# Designing a nanobody against a Streptomyces oxidoreductase

The target is an SDR family NAD(P)-dependent oxidoreductase from Streptomyces, possibly just one domain of it: MPLSAYDLTGRAAFVTGAASGIGRASALLLAEAGATVHCADRDETGLRRTYDLIADAGGSSRSHPLDVTDRGQVRAAVGAAGPLDVLVAAAGIMHTSSVLETADEDLDRVLAANFKGVLYACQEVARSLTARSAPGSLITMASGAVDSASAGRHRD

The starting nanobody, numbered sequentially along its chain: QVQLVESGGGPVEAGGSLRLSCAASGRIFRDAIMAWFRQAPGKEREFLSVLDGINGYTSIADSVKGRFTMSRDPAKITVYLQMNGLKPEDTAVYYCAADRFGWYPGLAKPSSYDDWGQGTQVTVSS

Co-folded model of the target and the binder:
């Protein structure tokens, strides 16, 4: 069995989509492993909840309310976070429109979050790692919201 | 709960220096982001400087850059504002503030801070 495989003491992580779901779970696990976790999401209430959960477990975190589809906001947050070792790009937009009510604007928002959000986070963290000549891990996750919306349309 | 107590204010002649202190007590968050603000009569609170001791993030307002320096005692939850080259327009009540939540965007905004000291008066005579 591996020993200390999950010790991230002294490391820093940036997690998008951290206000709920897989992003929140990732942030909690990284903080439990000893990392300082920079949590990013547009949902401020969810970010406060993630902060509380990490703090209650004795972990450390910072909160970055931002829109992952805005490169400037992602760049500013990554810059403020300082040296980073891990990225978890888990941002996505959940939408609940039925097949009959799905607007092109809703679909455009989901695609933007899944593509631009992942791309911008990867680019900005990689830029930071390259500037420091440092190793790092970039972890990306697919959004389930797009798949769920497509599947649900057939059943209705 | 965090109680923040500023000290070190008072009268000073133009060109002089002061060092303000802010001691945190009560339920101390070792991870809090600390900031200095000031408020002149009839004006809104003005951001001066912020320091995040965890990752080394710091920022200082252009209006005081080169004259004011913020620092923190690594052994205590105490922050300082060293103010040099003081001018009559620096006359204000100076406030220490703490962001226990670690809310990064808007660290120059007073609304981002959960806890505030009572303030200390700095009066710069011409």
């Amino acid at each position: 069995m591996p020993l200390s495989a999950y010790d991230l003491t002294g490391r820093a992580a940036f997690v998008t989509g951290a206000a709920s779901g897989i992003g929140r779970a990732s942030a909690l696990l990284l903080a439990e492993a000893g990392a300082t976790v920079h949590c990013a999401d547009r949902d401020e209430t969810g970010l406060r909840r993630t902060y509380d959960l990490i703090a209650d477990a004795g972990g450390s975190s910072r909160s970055h309310p931002l829109d992952v589809t805005d490169r400037g906001q992602v760049r500013a947050a990554v810059g403020a976070a300082g040296p980073l070792d891990v990225l978890v790009a888990a941002a996505g937009i959940m939408h609940t429109s039925s097949v009959l009510e799905t607007a092109d604007e809703d679909l455009d928002r989901v695609l933007a979050a899944n593509f631009k959000g992942v791309l911008y986070a990867c680019q900005e963290v990689a830029r930071s790692l390259t500037a420091r000549s440092a190793p790092g891990s970039l972890i990306t996750m697919a959004s389930g919201a797009v798949d769920s919306a497509s599947a649900g349309r057939h059943r209705d | 709960q965090v109680q923040l107590v500023e000290s070190g204010g008072g009268p000073v002649e133009a060109g002089g220096s002061l060092r303000l202190s802010c001691a945190a007590s009560g339920r101390i968050f070792r991870d809090a982001i600390m900031a200095w603000f000031r408020q002149a009569p009839g004006k809104e609170r003005e951001f001066l400087s912020v320091l995040d001791g965890i990752n080394g993030y710091t920022s200082i307002a252009d209006s005081v850059k080169g004259r004011f320096t913020m620092s923190r005692d690594p052994a205590k939850i105490t922050v300082y504002l060293q103010m040099n080259g003081l001018k009559p327009e620096d006359t204000a009540v100076y406030y220490c503030a703490a962001d226990r939540f670690g809310w990064y965007p808007g660290l120059a905004k007073p609304s981002s801070y959960d806890d505030w000291g009572q303030g200390t008066q700095v009066t710069v005579s011409s």

All structures and binding outcomes here were predicted by computer, and none was measured in the lab.

Mutant 1. P105K replaced a proline in the binder's CDR3 that rested against His64 and Pro65 of the target. Predicted binding improved, and this became the best design so far. The lysine gave up His64, kept Pro65 and formed a salt bridge with Glu44 on a target helix. Pairing with that negative charge probably explains the gain.

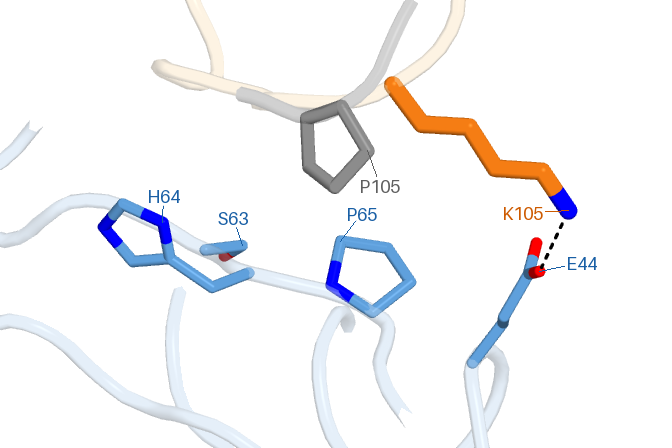
P105K near target Glu44, His64 and Pro65, with the old side chain gray, the new one orange and target residues blue. Only one of the repeated predictions is pictured each time, with dashes for its possible hydrogen bonds; some don't hold up in repeat predictions, and the text doesn't count them.

Mutant 2. D52L+G102R changed CDR2's Asp52, which formed a salt bridge with target Arg62, and CDR3's Gly102, whose backbone hydrogen-bonded to that of target Ser63. The mutant was far less likely to bind, by the model, and no reliable pose emerged. Removing Arg62's negative partner while adding a positive charge nearby may have been doubly costly.

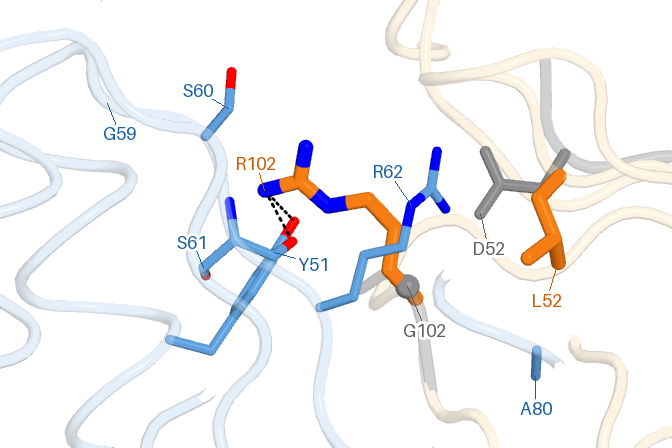
D52L+G102R with target Tyr51, Ser61 and Arg62.

Mutant 3. Y57V+W103A shrank two aromatic residues: Tyr57 in CDR2, which lay against target Ala80, and Trp103 in CDR3, which spanned target Glu44, Leu47, Arg48, Ser63 and Pro65. Predicted binding fell sharply. The model could not place the nanobody with confidence, and the pair alone could not show which substitution was responsible.

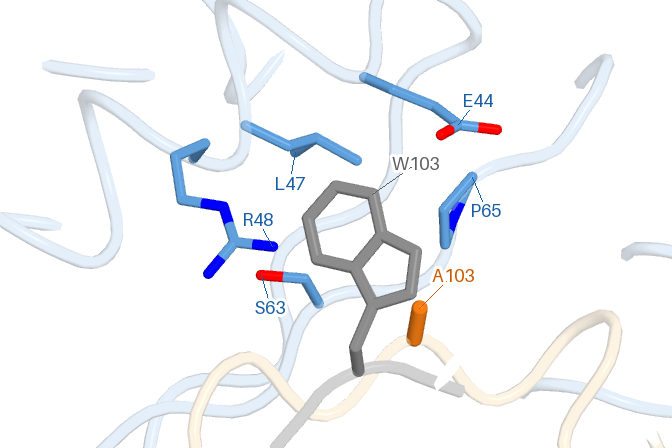
W103A with target Glu44, Leu47, Arg48, Ser63 and Pro65.

Mutant 4. Y104S removed a CDR3 ring that packed against target Arg62, His64 and Ala80, at a position whose backbone also bonded to target Ser63. The modelled interaction got much weaker. Serine touched and hydrogen-bonded to His64 but kept none of the other contacts, and the binder's Asn55 and Tyr57 came away from target Ala80. The ring seems to support CDR2's fit as well as its own.

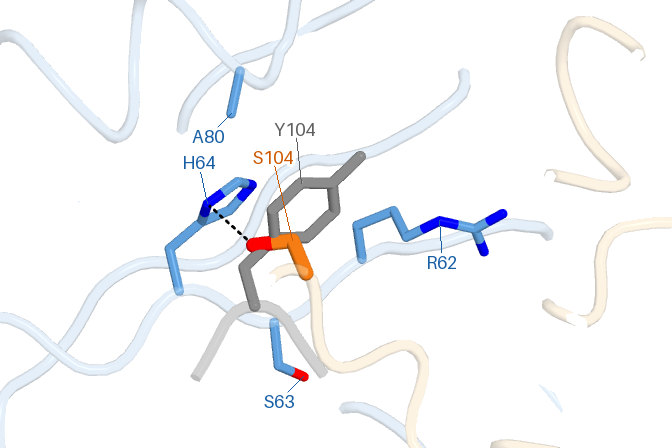
Y104S with target Arg62, Ser63, His64 and Ala80.

Mutant 5. F101S took away a CDR3 phenylalanine that leaned on Tyr51 in a target helix. The modelled interaction got stronger, so Ser101 joined Lys105 in the best design so far. Serine only grazed Tyr51. The contacts offered no clear explanation, though the aromatic packing here was evidently dispensable.

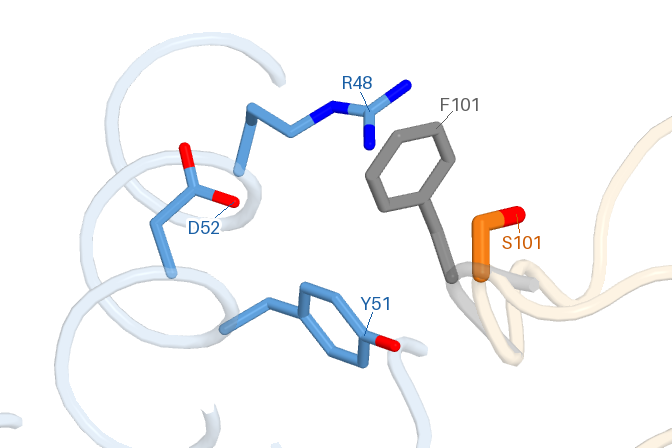
F101S with target Arg48, Tyr51 and Asp52.

Mutant 6. Y57D put an acid in place of the CDR2 tyrosine that covered target Ala80. Predicted binding was greatly reduced. Aspartate found no lasting contact, the binder's Asn55 lost its hold on target Ala80 and Ala81, and the salt bridge from Lys105 to target Glu44 broke. A short, charged side chain probably cannot replace a ring against a nonpolar alanine, and the disturbance reached across the interface.

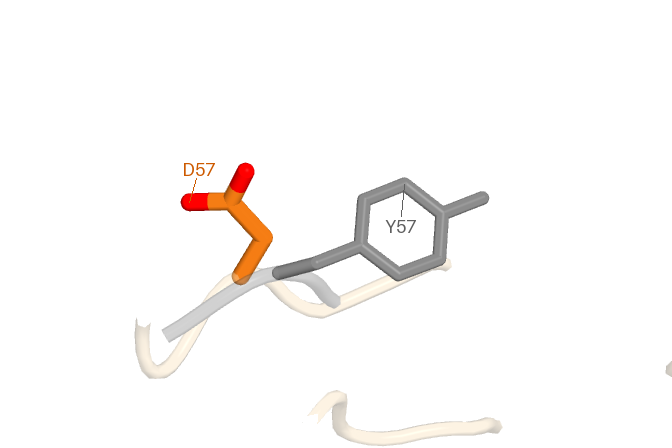
Y57D, with the old binder laid onto the new pose and no target residue near enough to draw.

Mutant 7. A32W+Y104E enlarged a CDR1 alanine that only brushed target Arg62, and replaced the tyrosine lying against target Arg62, His64 and Ala80. By the model, binding became much less likely, with no dependable pose. Losing Tyr104 had been damaging on its own and could account for this, leaving the tryptophan's effect unknown.

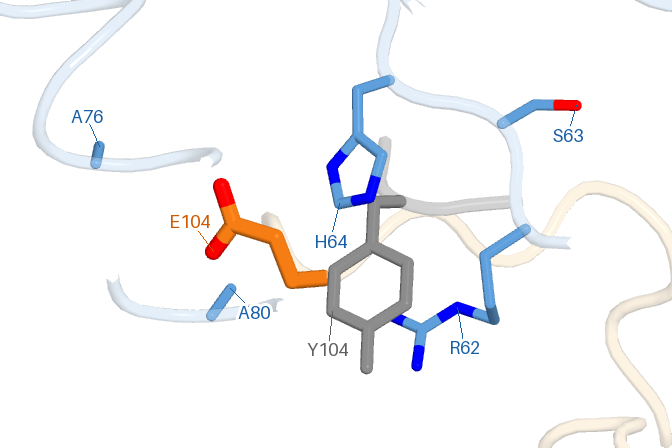
Y104E with target Arg62, Ser63, His64 and Ala80.

Mutant 8. D52W+W103E exchanged the aspartate paired with target Arg62 for a tryptophan, and the tryptophan stretching from target Glu44 to Pro65 for a glutamate. The modelled interaction weakened drastically, and the pose was uncertain. The Arg62 salt bridge was again impossible, and the new acid might also have been repelled by target Glu44. Either could have contributed.

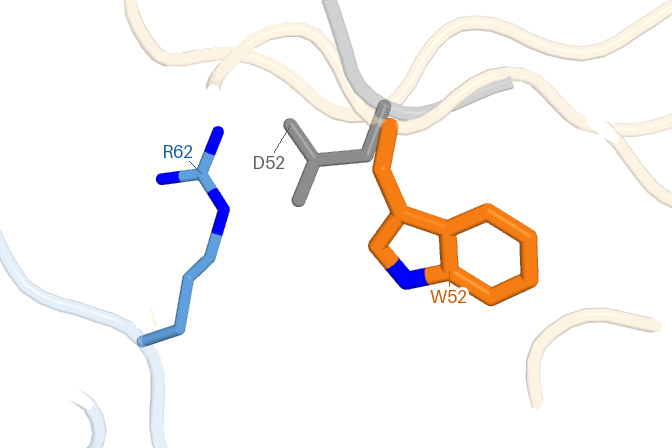
D52W beside target Arg62, with the variant laid onto the earlier design's pose.

Mutant 9. R100G+Y104K altered two CDR3 residues: Arg100, which made a backbone hydrogen bond to target Tyr51, and Tyr104, with its contacts to target Arg62, Ser63, His64 and Ala80. Predicted binding dropped steeply. Both new residues kept their predecessors' contacts, yet the binder's Asn55 and Tyr57 slipped off target Ala80, just as with Y104S. That repetition suggests that a flexible chain cannot do the ring's job, although R100G may share the blame.

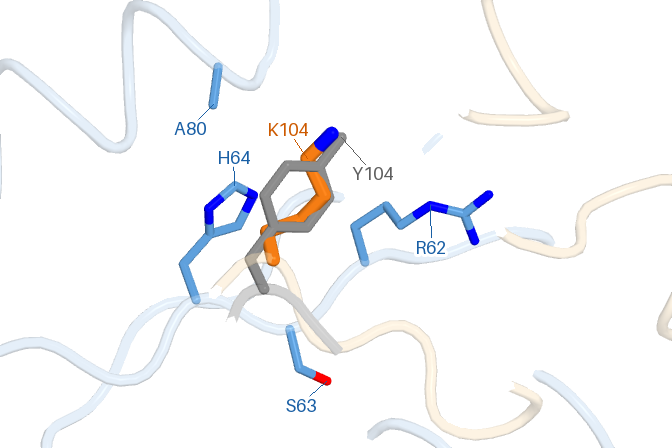
Y104K with target Arg62, Ser63, His64 and Ala80.

Mutant 10. G102R, this time alone, added a long side chain to the glycine that paired with the backbone of target Ser63. Predicted binding was reduced. The backbone bond survived, and the arginine hydrogen-bonded to target Tyr51 and packed against it and Arg62. The binder's Asp31 and Asp52 gained contacts with Arg62, while Ile33 lost its own. Placing one positive charge close to another probably outweighed the additions.

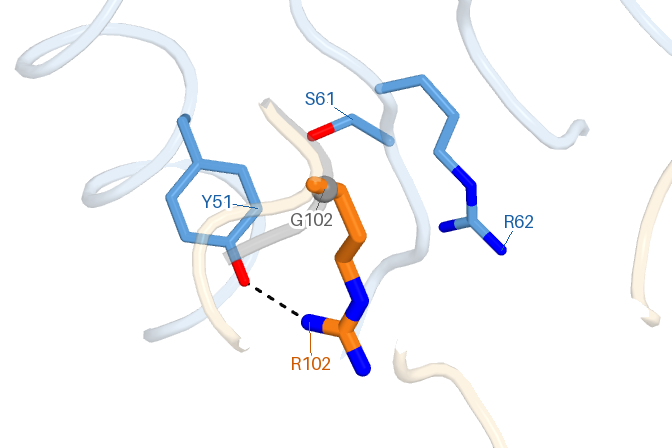
G102R with target Tyr51, Ser61 and Arg62.

Mutant 11. I54Y+N55M changed neighbours in CDR2. Ile54 packed against target Thr36 and Arg62, and Asn55 hydrogen-bonded to the backbone of target Ala80 and Ala81. The model made this mutant far less likely to bind. Tyr54 bonded to target Ser60 instead of making the old contacts, while Met55 lay against target Thr36, His38, Ser61 and Arg62. Methionine lacks asparagine's hydrogen-bonding amide, so the loop may have lost an anchor, but the tyrosine could also have been at fault.

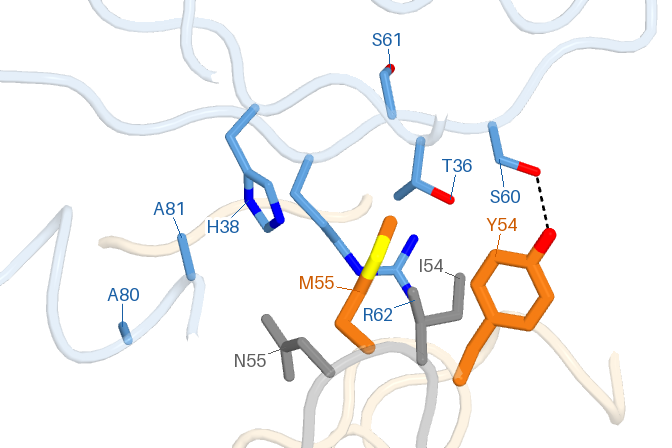
I54Y+N55M with target Thr36, His38, Ser60, Arg62, Ala80 and Ala81.

Mutant 12. Y57R+G102R put arginines at the tyrosine touching target Ala80 and the glycine bonded to target Ser63. The modelled interaction was much weaker, and no convincing pose was found. G102R alone had done less harm, which suggests that replacing Tyr57 added to the damage.

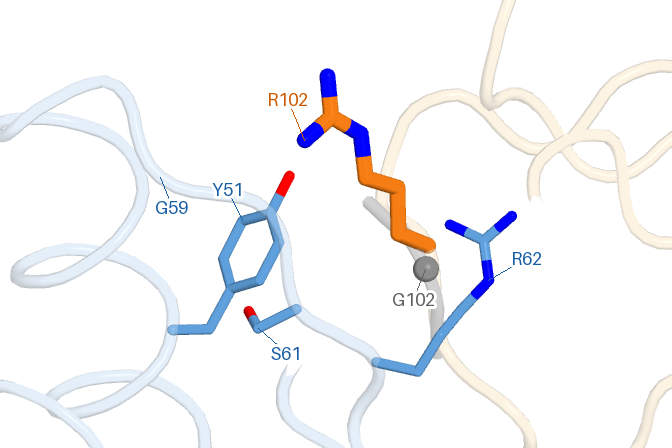
G102R with target Tyr51, Gly59, Ser61 and Arg62.

Mutant 13. I54L+W103S reshaped the side chain against target Thr36 and Arg62, and removed the tryptophan covering target Glu44, Leu47, Arg48, Ser63 and Pro65. Predicted binding improved, and both substitutions were carried forward with Lys105 and Ser101. Leucine kept the old contacts and added target Ser60, while serine only skimmed Ser63 and Pro65. The binder's Asp52 now packed against Arg62, though Asn55 stopped packing against target Ala81. Neither substitution can be credited alone, but Trp103 was not essential here, which points toward the changes at 57 and 52 in mutants 3 and 8.

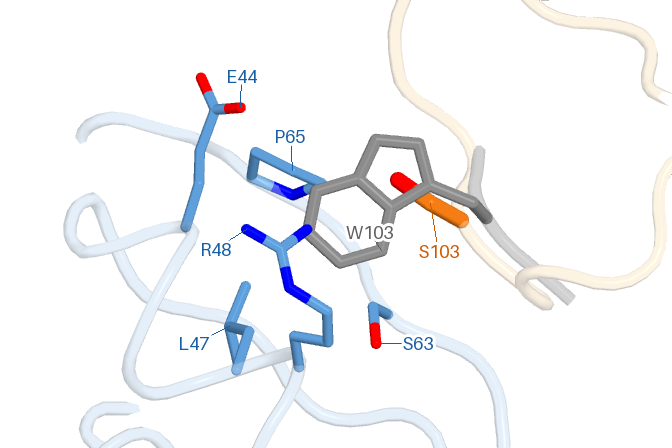
W103S with target Glu44, Leu47, Arg48, Ser63 and Pro65.

Mutant 14. G53P stiffened CDR2 at a glycine with no stable target contact. Predicted binding was essentially unchanged, and the glycine stayed. Proline made only glancing contact with target Arg62, so the loop apparently tolerated the restraint without profiting from it.

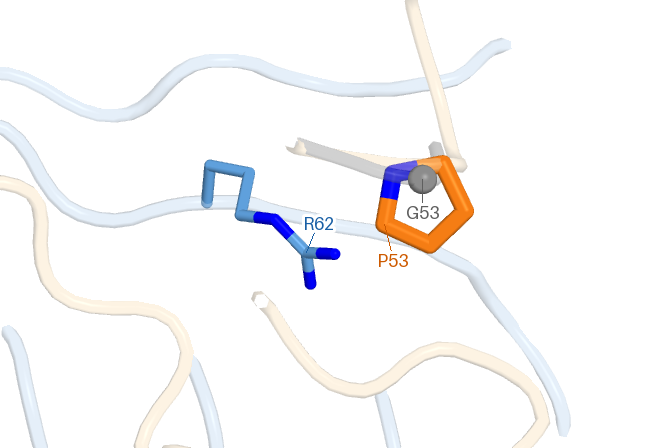
G53P beside target Arg62.

Mutant 15. L54Y put a ring where the binder's leucine nestled among target Thr36, Ser60 and Arg62. The modelled interaction became far weaker. Tyrosine touched and hydrogen-bonded to Thr36 but lost Ser60 and Arg62. It had also missed Arg62 in mutant 11, so this spot seems better suited to a compact, branched side chain.

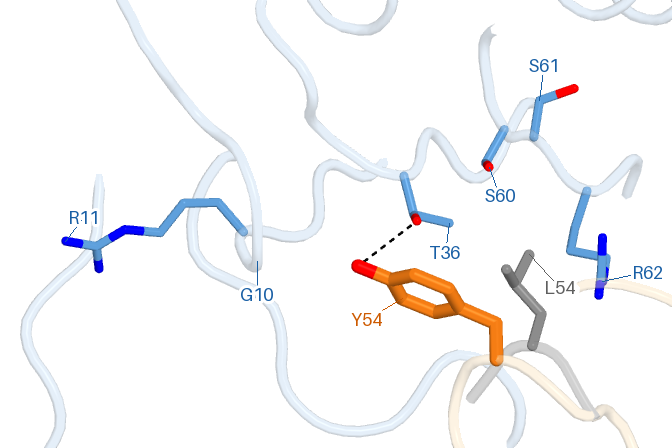
L54Y with target Thr36, Ser60, Ser61 and Arg62.

Mutant 16. D31E+L54R lengthened a CDR1 acid that made a backbone hydrogen bond to target Arg62, and replaced the leucine against target Thr36, Ser60 and Arg62. Binding was less likely, by the model. Glu31 kept the backbone bond. Arg54 hydrogen-bonded to Ser60 but left Thr36 and lay against the like-charged Arg62, on which the binder's Asp52 no longer packed. Repulsion is a plausible cause, though the two substitutions were not separated.

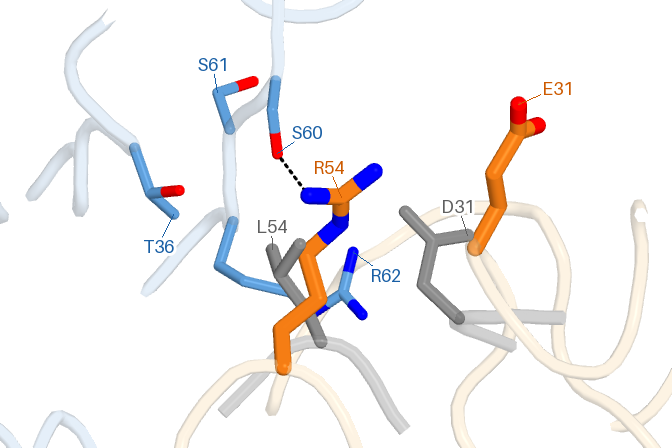
D31E+L54R with target Thr36, Ser60, Ser61 and Arg62.

Mutant 17. D99N neutralized a CDR3 aspartate that had no persistent contact with the target. The modelled interaction stayed about as strong, and the substitution was not kept. Asparagine made no steady contact either, and the binder's Leu54 lost touch with target Ser60. The charge at 99 seems to matter little.

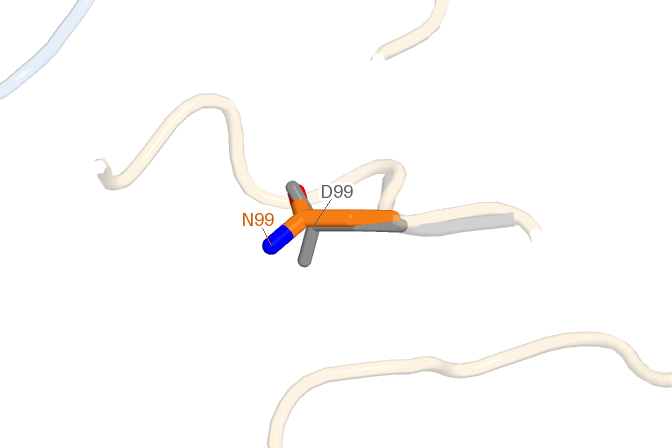
D99N, with no target residue near enough to draw.

Mutant 18. G53P+G106D replaced glycines in CDR2 and CDR3, neither in regular contact with the target. Predicted binding hardly moved, so the best design so far stood. Pro53 again just brushed target Arg62, Asp106 engaged nothing consistently, and the binder's Leu54 came off target Thr36. Both positions were probably too peripheral to contribute much.

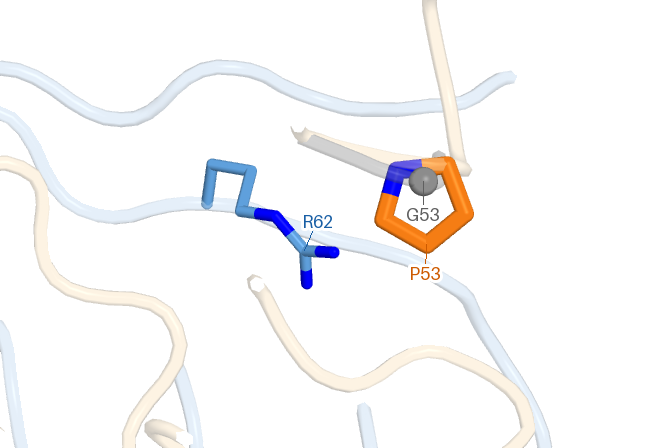
G53P beside target Arg62.

The best design overall carried I54L+F101S+W103S+P105K. Its predicted binding was greatly improved over the start, and its interface was modelled with confidence.

Its sequence: QVQLVESGGGPVEAGGSLRLSCAASGRIFRDAIMAWFRQAPGKEREFLSVLDGLNGYTSIADSVKGRFTMSRDPAKITVYLQMNGLKPEDTAVYYCAADRSGSYKGLAKPSSYDDWGQGTQVTVSS

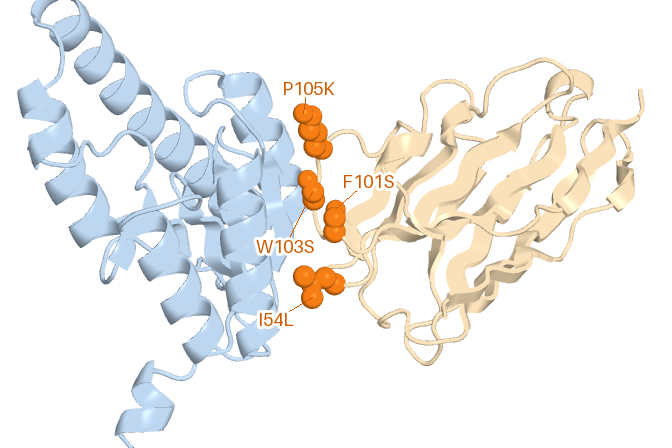
The final complex, with the target pale blue, the binder pale orange and side chains that differ from the start as orange spheres.

The predictions favor a binder built around the target strand running from Arg62 to Pro65. In the final model, the binder's Gly102 and Tyr104 paired with the backbone of target Ser63, while Asp31, Ile33, Asp52, Leu54 and Tyr104 surrounded target Arg62. That arginine appears to want an acid at 52, although Asp52 was never replaced alone, and a branched hydrophobic residue at 54.

On one side of this core, the model favors tyrosines at 57 and 104 against target Ala80, with Asn55 bonding to the backbone of Ala80 and Ala81. On the other, it favors a lysine at 105 to meet target Glu44. Small serines served well at 101 and 103, and the substitutions tried at 53, 99 and 106 made little difference.

The changes to avoid, by these predictions, are removing either tyrosine, putting a tyrosine at 54, and bringing an arginine close to target Arg62 from 102 or, probably, from 54.